User: How does this minibinder sit on its target, an archaeal PIN domain-containing protein?

Target: MKLLLDTTYFLPAIGISIKDIPQDVIIKLIERGYEVYISDITLFELSAKGAKYIASRLLSHERVLKGLRAIIYDNRINRIPIYDTTILLTAFKIRSLLDDFIDCLILSSAINKADILITEDEDILMLSRKKEFNNIIGRLNSKFEIRTIKDFIH

Starting design: QKKRFTLLELIYLMAKFGKLKLNGGILEEDDDDDDDDEEAYEIVSKLYDKQENGEEDDELYEKVLKLMQ

Modelled complex:
């Protein structure tokens, strides 16, 4: 089962812990036999958030880079490039349903390359109730789901 | 056989002993400086550096193993 995790679940790796999200969640998923995926756009977002906290002197360059390297060089974490034209086309179609194009790229990556997007974002979770969204995924990946992390770690 | 952790495991341990937390998108900057947490962080960070450079350190490995328990 191929799981694409949004950026939130990788933040602890660069030194930013999130309340109510287990810091070891990615390791737990790998140990349970899931295929974990990350979009290259998530690596960009992690870098941008890291840079923000480095500028505020809350994180060090070394800490953020250690986190990024640990993700990038772990062969159990599968990377999805953003320049896949199928991903771009699907993201353009989704843009009518989501205002944030970064979210469109992450969601499109999951639809095209994974089985499940894991997110805590209610606006994205509610897309599964929309007929227009279900028409899009029915043509691309009829088994695609959007779920929260607690469905996989309880 | 070599005594080592994955870099991901070491990064997770550094996060456990780190100070920066978000609560509902709000940054909690409370300095809960536990001297043991700072010491544990430095131990894990040192082992991370050694493993990334291909160096072995059985003493640091055992220290980190205790922190995982």
């Amino acid at each position: 089962m191929k799981l694409l995790l949004d950026t939130t679940y990788f933040l602890p790796a660069i030194g930013i812990s999130i309340k109510d999200i287990p810091q070891d969640v990615i390791i737990k998923l790998i140990e349970r036999g899931y295929e974990v995926y990350i979009s290259d756009i998530t690596l960009f977002e992690l870098s941008a958030k890291g840079a923000k906290y480095i500028a505020s002197r809350l994180l060090s360059h070394e800490r953020v880079l250690k986190g990024l390297r640990a993700i990038i060089y772990d062969n159990r974490i599968n990377r999805i490039p953003i320049y896949d034209t199928t991903i771009l086309l699907t993201a353009f179609k989704i843009r009518s349903l989501l205002d944030d194009f970064i979210d469109c790229l992450i969601l499109s990556s999951a639809i095209n390359k994974a089985d499940i997007l894991i997110t805590e974002d209610e606006d994205i979770l509610m897309l599964s109730r929309k007929k227009e969204f279900n028409n899009i995924i029915g043509r691309l990946n009829s088994k695609f789901e959007i779920r929260t992390i607690k469905d996989f770690i309880h | 056989q070599k005594k080592r952790f994955t870099l991901l495991e070491l990064i997770y341990l550094m996060a456990k002993f780190g100070k920066l937390k978000l609560n509902g998108g709000i940054l909690e900057e409370d300095d809960d400086d536990d001297d043991d947490d700072e010491e544990a962080y430095e131990i894990v960070s040192k082992l991370y550096d050694k493993q990334e450079n291909g160096e072995e350190d059985d003493e640091l490995y055992e220290k980190v193993l205790k922190l995982m328990q």

Model: The binder's first helix lies against the target's Ala13, Ile27 and Ala70. A binder loop pairs backbones with the target's Ser17 and Lys19, and the second helix offers acidic side chains to the target's Lys66 and Arg69. All structures and binding outcomes here come from computation, with nothing measured. Each mutant is compared with the parent, the best design so far.

User: What happens with leucine in place of the binder's Thr6?

Model: Thr6, in a loop, only grazes the target's Arg76. The mutant ranks far lower, with no reliable pose. So faint a contact doesn't explain the drop, though threonine may help start the first helix.

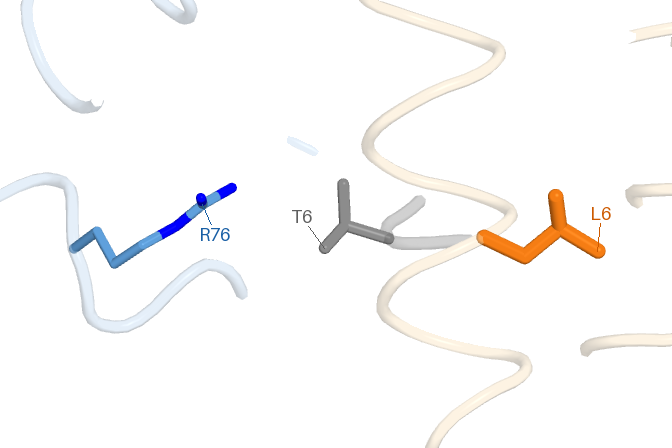
Leucine at 6 near the target's Arg76, overlaid on the parent's pose, with the old side chain gray, the new orange and target residues blue. Only one of the repeated predictions is pictured each time, with dashes for its possible hydrogen bonds; some don't hold up in repeat predictions, and the text doesn't count them.

User: And methionine in place of Leu27, with glutamate in place of Tyr41?

Model: The binder's Leu27 rests on the target's Tyr53, while Tyr41, in the second helix, brushes the target's Arg63. The pair comes out far behind in the prediction. Its placement is uncertain, and neither change can be blamed alone.

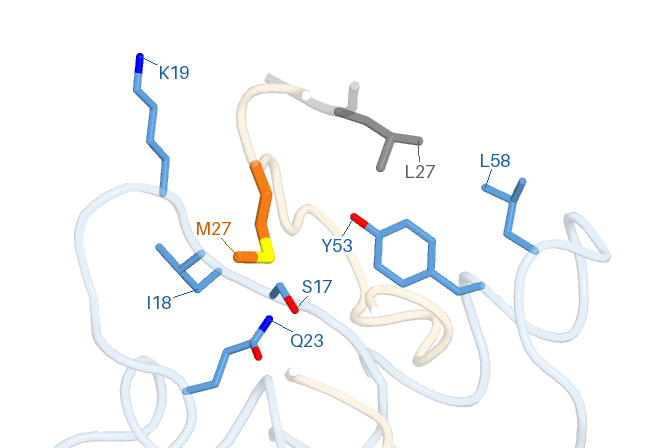
Methionine at 27, overlaid on the parent's pose, near the target's Tyr53 and Leu58.

User: The binder's Leu8, in the first helix, touches the target's Ile27, Ala70 and Ile77. What about phenylalanine in its place?

Model: That ranks lower, and no dependable pose emerges. The patch is hydrophobic, but a rigid ring may fit it less well than leucine does.

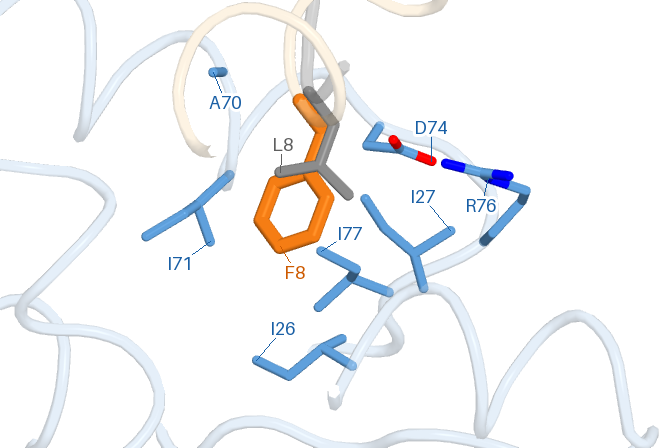
Phenylalanine at 8 among the target's Ile27, Ala70 and Ile77.

User: Suppose glutamate goes in place of Ala15 and threonine in place of Asp49?

Model: The binder's Ala15 sits against the target's Pro12, its backbone hydrogen-bonded to the target's Gln23. Asp49 forms a salt bridge with the target's Lys66. This mutant comes out behind, without a clear pose. Crowding at 15 or losing the charge pair could each be responsible.

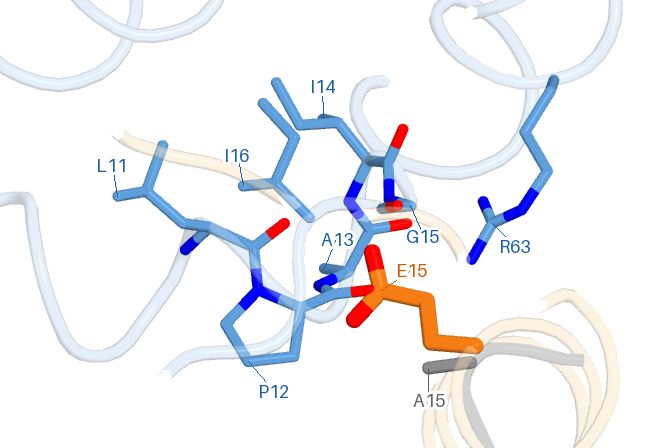
Glutamate at 15, overlaid on the parent's pose, near the target's Pro12 and Arg63.

User: How does leucine in place of the binder's Lys16 fare?

Model: Lys16, in the first helix, hydrogen-bonds through its backbone to the target's Gln23. Leucine ranks far lower and cannot be placed with confidence. It could offer the same backbone bond, so that contact doesn't account for the result.

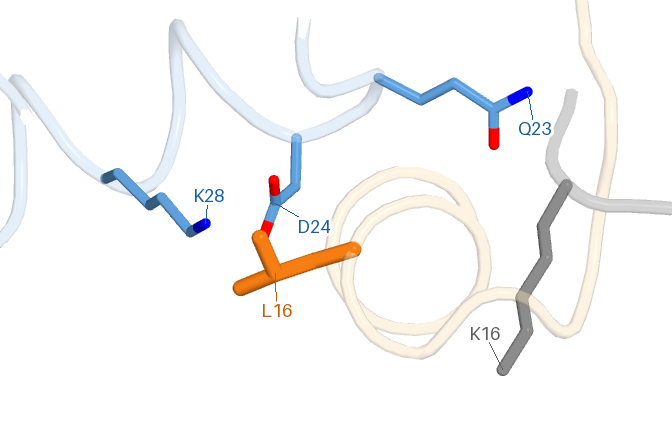
Leucine at 16, overlaid on the parent's pose, by the target's Gln23 and Asp24.

User: What about isoleucine in place of the binder's Tyr12?

Model: Tyr12 lies against the target's Gln23, Asp24 and Ile27. The prediction puts this mutant far ahead, making it the parent. Isoleucine keeps all three neighbors. The binder's Thr6 gains a hydrogen bond to the target's Arg76, and its Leu8 and Leu20 reach the target's Asp74 and Ile16 respectively, although Ser45 loses its bond to the target's Lys66. A more compact hydrophobic side chain probably lets the helix settle better.

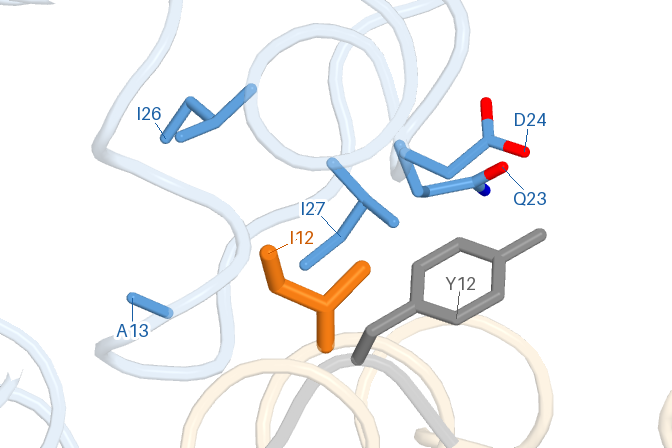
Isoleucine at 12 beside the target's Gln23, Asp24 and Ile27.

User: And aspartate in place of Ala15, with proline in place of Lys16?

Model: In this parent, the binder's Ala15 touches the target's Pro12 and bonds through its backbone to Ser17, while Lys16 skims the target's Ser17 and Gln23. The mutant ranks far lower. Asp15 forms a salt bridge with the target's Arg63 and Pro16 a backbone bond to its Gln23, but the binder's Ile11 loses its backbone bond to that arginine. Aspartate may compete for the arginine, or proline may distort the helix.

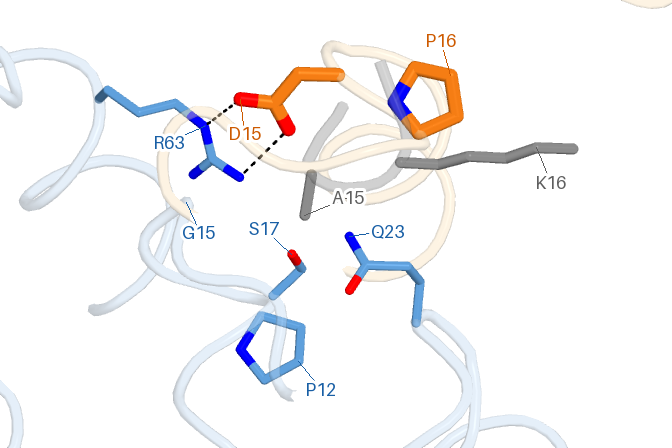
Aspartate at 15 and proline at 16 near the target's Pro12, Gln23 and Arg63.

User: What of alanine in place of Ser45 and arginine in place of Tyr48?

Model: Both binder residues face the target's Lys66: Ser45 hardly reaches it, while Tyr48 lies along it and hydrogen-bonds to its backbone. Together the changes come out far behind, leaving the pose unresolved. Arginine beside lysine could be repulsive, though its effect isn't isolated.

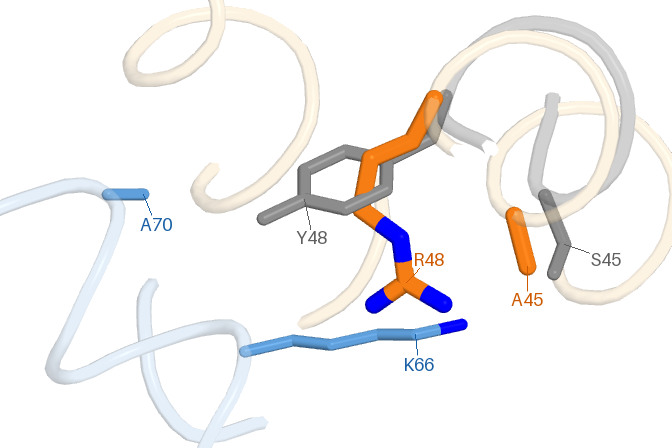
Alanine at 45 and arginine at 48, overlaid on the parent's pose, near the target's Lys66 and Ala70.

User: And alanine in place of Leu8, plus leucine in place of Glu52?

Model: The binder's Leu8 now touches the target's Ile27, Asp74 and Ile77, and Glu52 pairs with the target's Arg69. This combination ranks far lower, with no trustworthy pose. It gives up both hydrophobic bulk and an opposite charge, and either might matter.

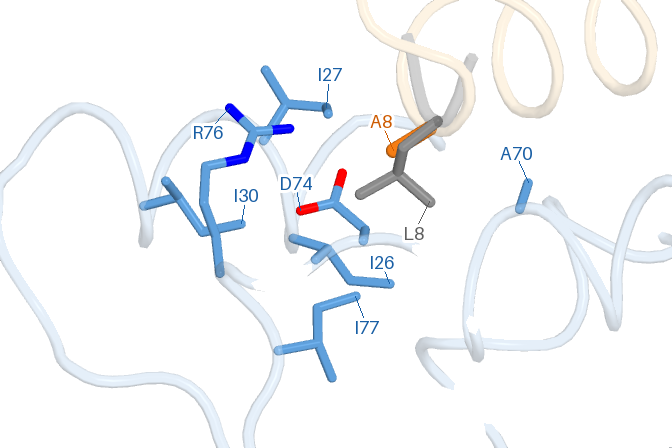
Alanine at 8, overlaid on the parent's pose, facing the target's Ile27, Asp74 and Ile77.

User: The binder's Met14 only just reaches the target's Arg63. How does lysine do in its place?

Model: It comes out behind. Lys14 finds no lasting partner, the binder shifts, and its Ile11 loses the target's Ala13, Arg63 and Ala70, despite new contacts at binder positions 6 and 7. Repulsion from the arginine is a plausible cause.

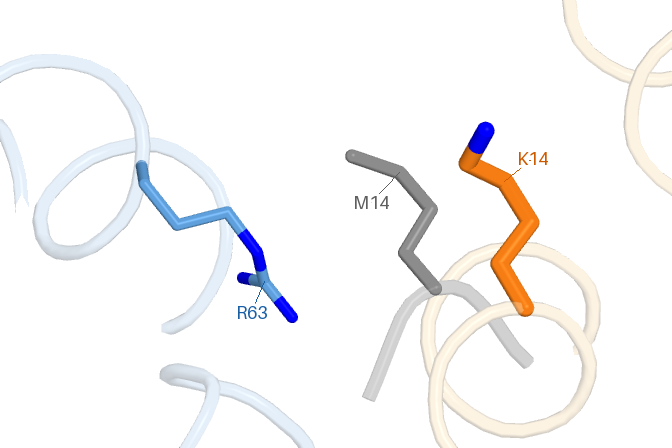
Lysine at 14 near the target's Arg63.

User: What about glutamate in place of the binder's Asn23?

Model: This loop residue rests against the target's Lys19. The mutant ranks lower. Glu23 does form a salt bridge with that lysine, but the binder's Leu20 and Leu22 both lose the target's Ile16, and Leu20 also leaves Tyr53. The charge pair seems to cost more in loop packing than it returns.

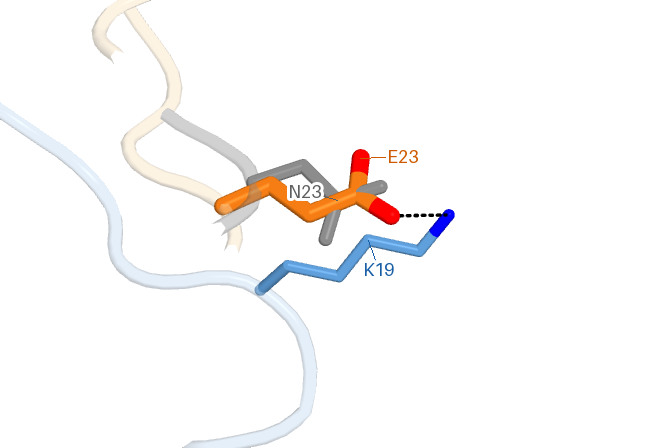
Glutamate at 23 beside the target's Lys19.

User: And alanine in place of the binder's Ile11?

Model: Ile11 touches the target's Ala13, Arg63, Lys66, Gly67 and Ala70, with a backbone bond to Arg63. Alanine ranks higher and is carried forward with Ile12. It keeps only Ala13 and the backbone bond, but the binder's Leu7 and Leu8 now reach the target's Ala70, and Ile12 reaches its Pro12. A small side chain likely lets the neighbors close in.

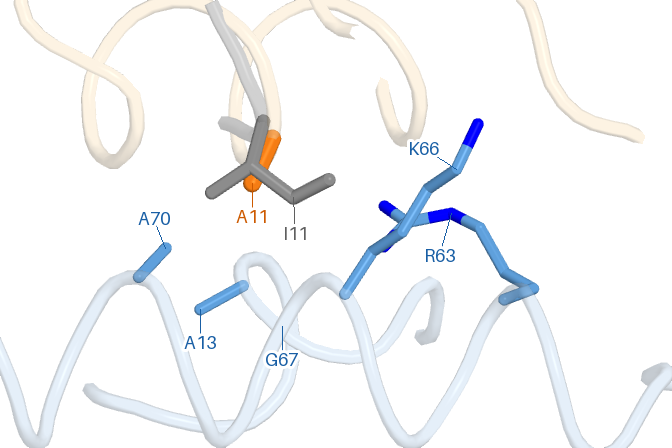
Alanine at 11 facing the target's Ala13, Arg63, Gly67 and Ala70.

User: What does asparagine in place of the binder's Leu20 do?

Model: Leu20 nestles among the target's Ile16, Tyr53, Leu58 and Leu59 and pairs backbones with Ser17. The prediction places the mutant behind. Asn20 retains the pairing and Tyr53, and hydrogen-bonds to the target's Leu58 backbone, but loses Ile16 and Leu59. A polar amide is probably a poor filler for this oily pocket.

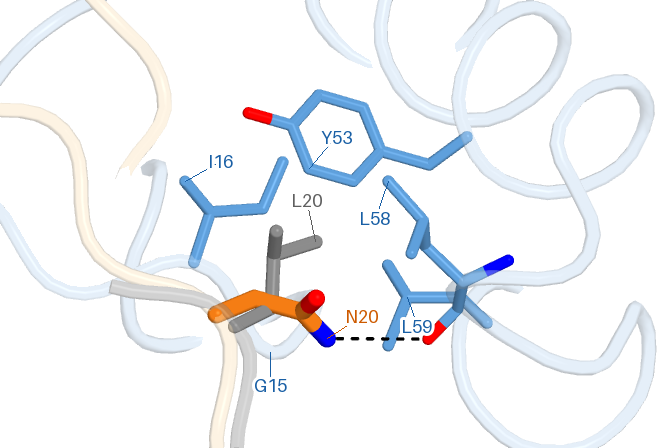
Asparagine at 20 among the target's Ile16, Tyr53, Leu58 and Leu59.

User: And tyrosine in place of the binder's Met14?

Model: Met14 now leans on the target's Arg63. Tyrosine ranks far lower, although it keeps that contact and adds packing and a hydrogen bond with the target's Lys66. The contacts don't explain this. Given the lysine result, the spot may prefer a side chain both flexible and uncharged.

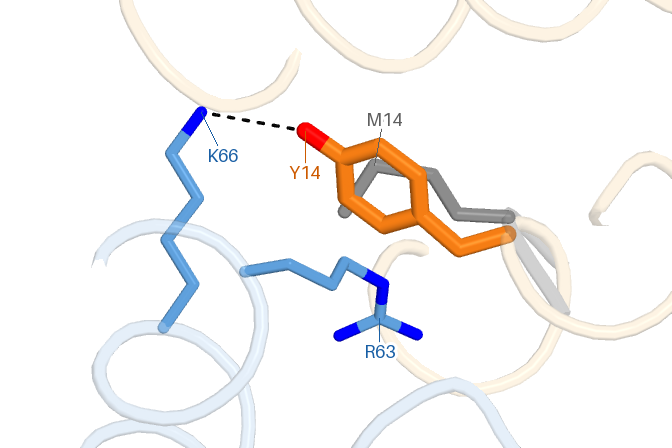
Tyrosine at 14 beside the target's Arg63 and Lys66.

User: How about serine in place of the binder's Lys16?

Model: Lys16 still makes only glancing contact with the target's Ser17 and Gln23. Serine comes out far behind, with no settled pose. Since leucine also falls, lysine's charge or reach may matter in a way the contacts don't show.

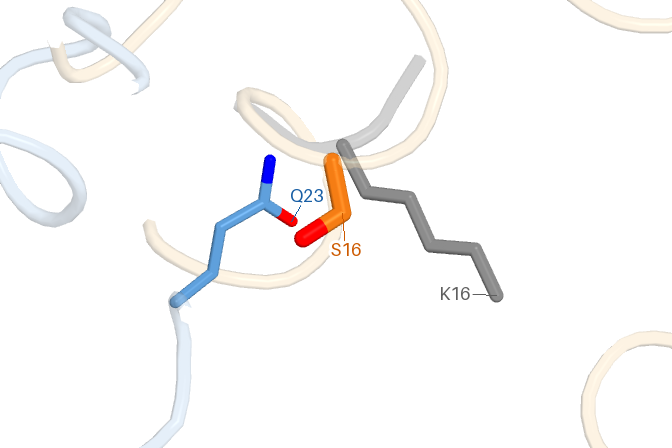
Serine at 16, overlaid on the parent's pose, near the target's Gln23.

User: What about arginine in place of Leu7 and aspartate in place of Ser45?

Model: The binder's Leu7 touches the target's Ala70, and Ser45 again hydrogen-bonds to the target's Lys66. The pair ranks higher and becomes the parent. Asp45 forms a salt bridge with that lysine, and Arg7 keeps Ala70 despite lying near the target's positive Arg69. The binder's Leu8 trades the target's Ala70 for Ile26, and Glu9 is no longer close to the target's like-charged Glu31. The salt bridge may help, but neither change is tested alone.

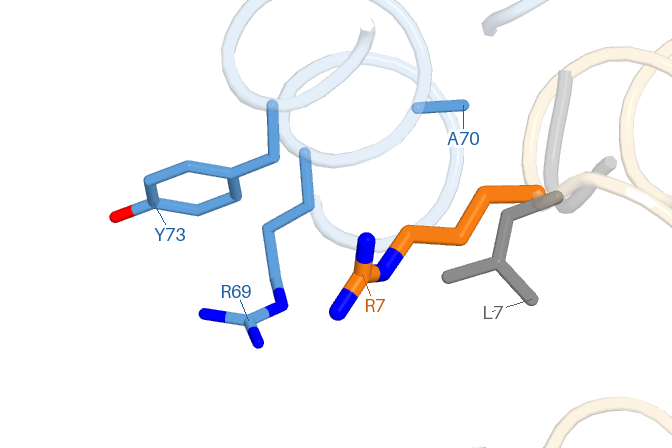
Arginine at 7 near the target's Arg69, Ala70 and Tyr73.

User: And methionine in place of Lys16, with arginine in place of Tyr48?

Model: The binder's Lys16 grazes the target's Ser17 and Gln23, and Tyr48 holds the target's Lys66 by packing and a bond to its backbone. This mutant ranks far lower, and its pose is uncertain. Both positions feature in earlier losses, so either could be the cause.

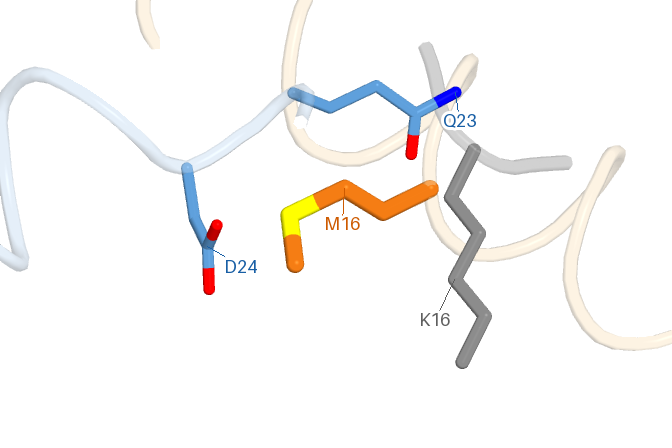
Methionine at 16, overlaid on the parent's pose, near the target's Gln23 and Asp24.

User: Which design is best overall?

Model: The one carrying Arg7, Ala11, Ile12 and Asp45. It ranks far higher than the start, with a confidently predicted interface.

Final design: QKKRFTRLELAILMAKFGKLKLNGGILEEDDDDDDDDEEAYEIVDKLYDKQENGEEDDELYEKVLKLMQ

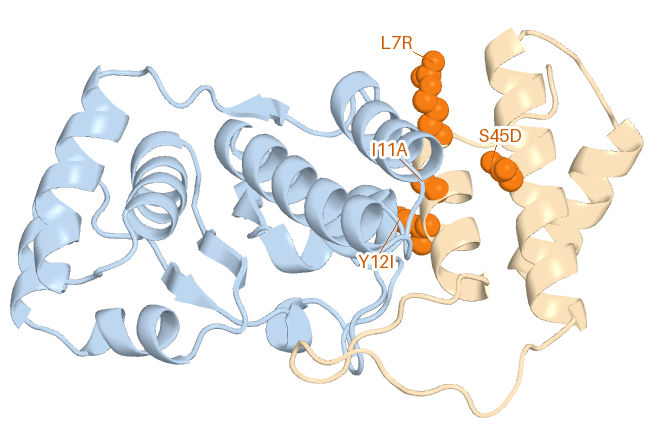
The final complex, with the target pale blue, the binder pale orange and side chains that differ from the start as orange spheres.

User: What does this target want from a binder?

Model: On the binder's first helix, the predictions favor modest nonpolar side chains: leucine at 8 against the target's Ile26 and Ile27, alanine at 11 against its Ala13, and isoleucine at 12 against its Ile27. They also favor keeping Met14, Lys16 and probably Ala15, along with Thr6 just before the helix.

In the binder's loop, they favor Leu20 in the hydrophobic pocket by the target's Tyr53, with Leu20 and Leu22 pairing backbones with the target's Ser17 and Lys19. On the second helix, the best design meets the target's Lys66 with Asp45, Tyr48 and Asp49, and its Arg69 with Glu52, though these positions are only tested in paired changes.

The predictions argue against aromatic rings at binder positions 8, 12 and 14, lysine at 14, probably arginine at 48, and new salt bridges or hydrogen bonds that come at the expense of the loop's hydrophobic packing.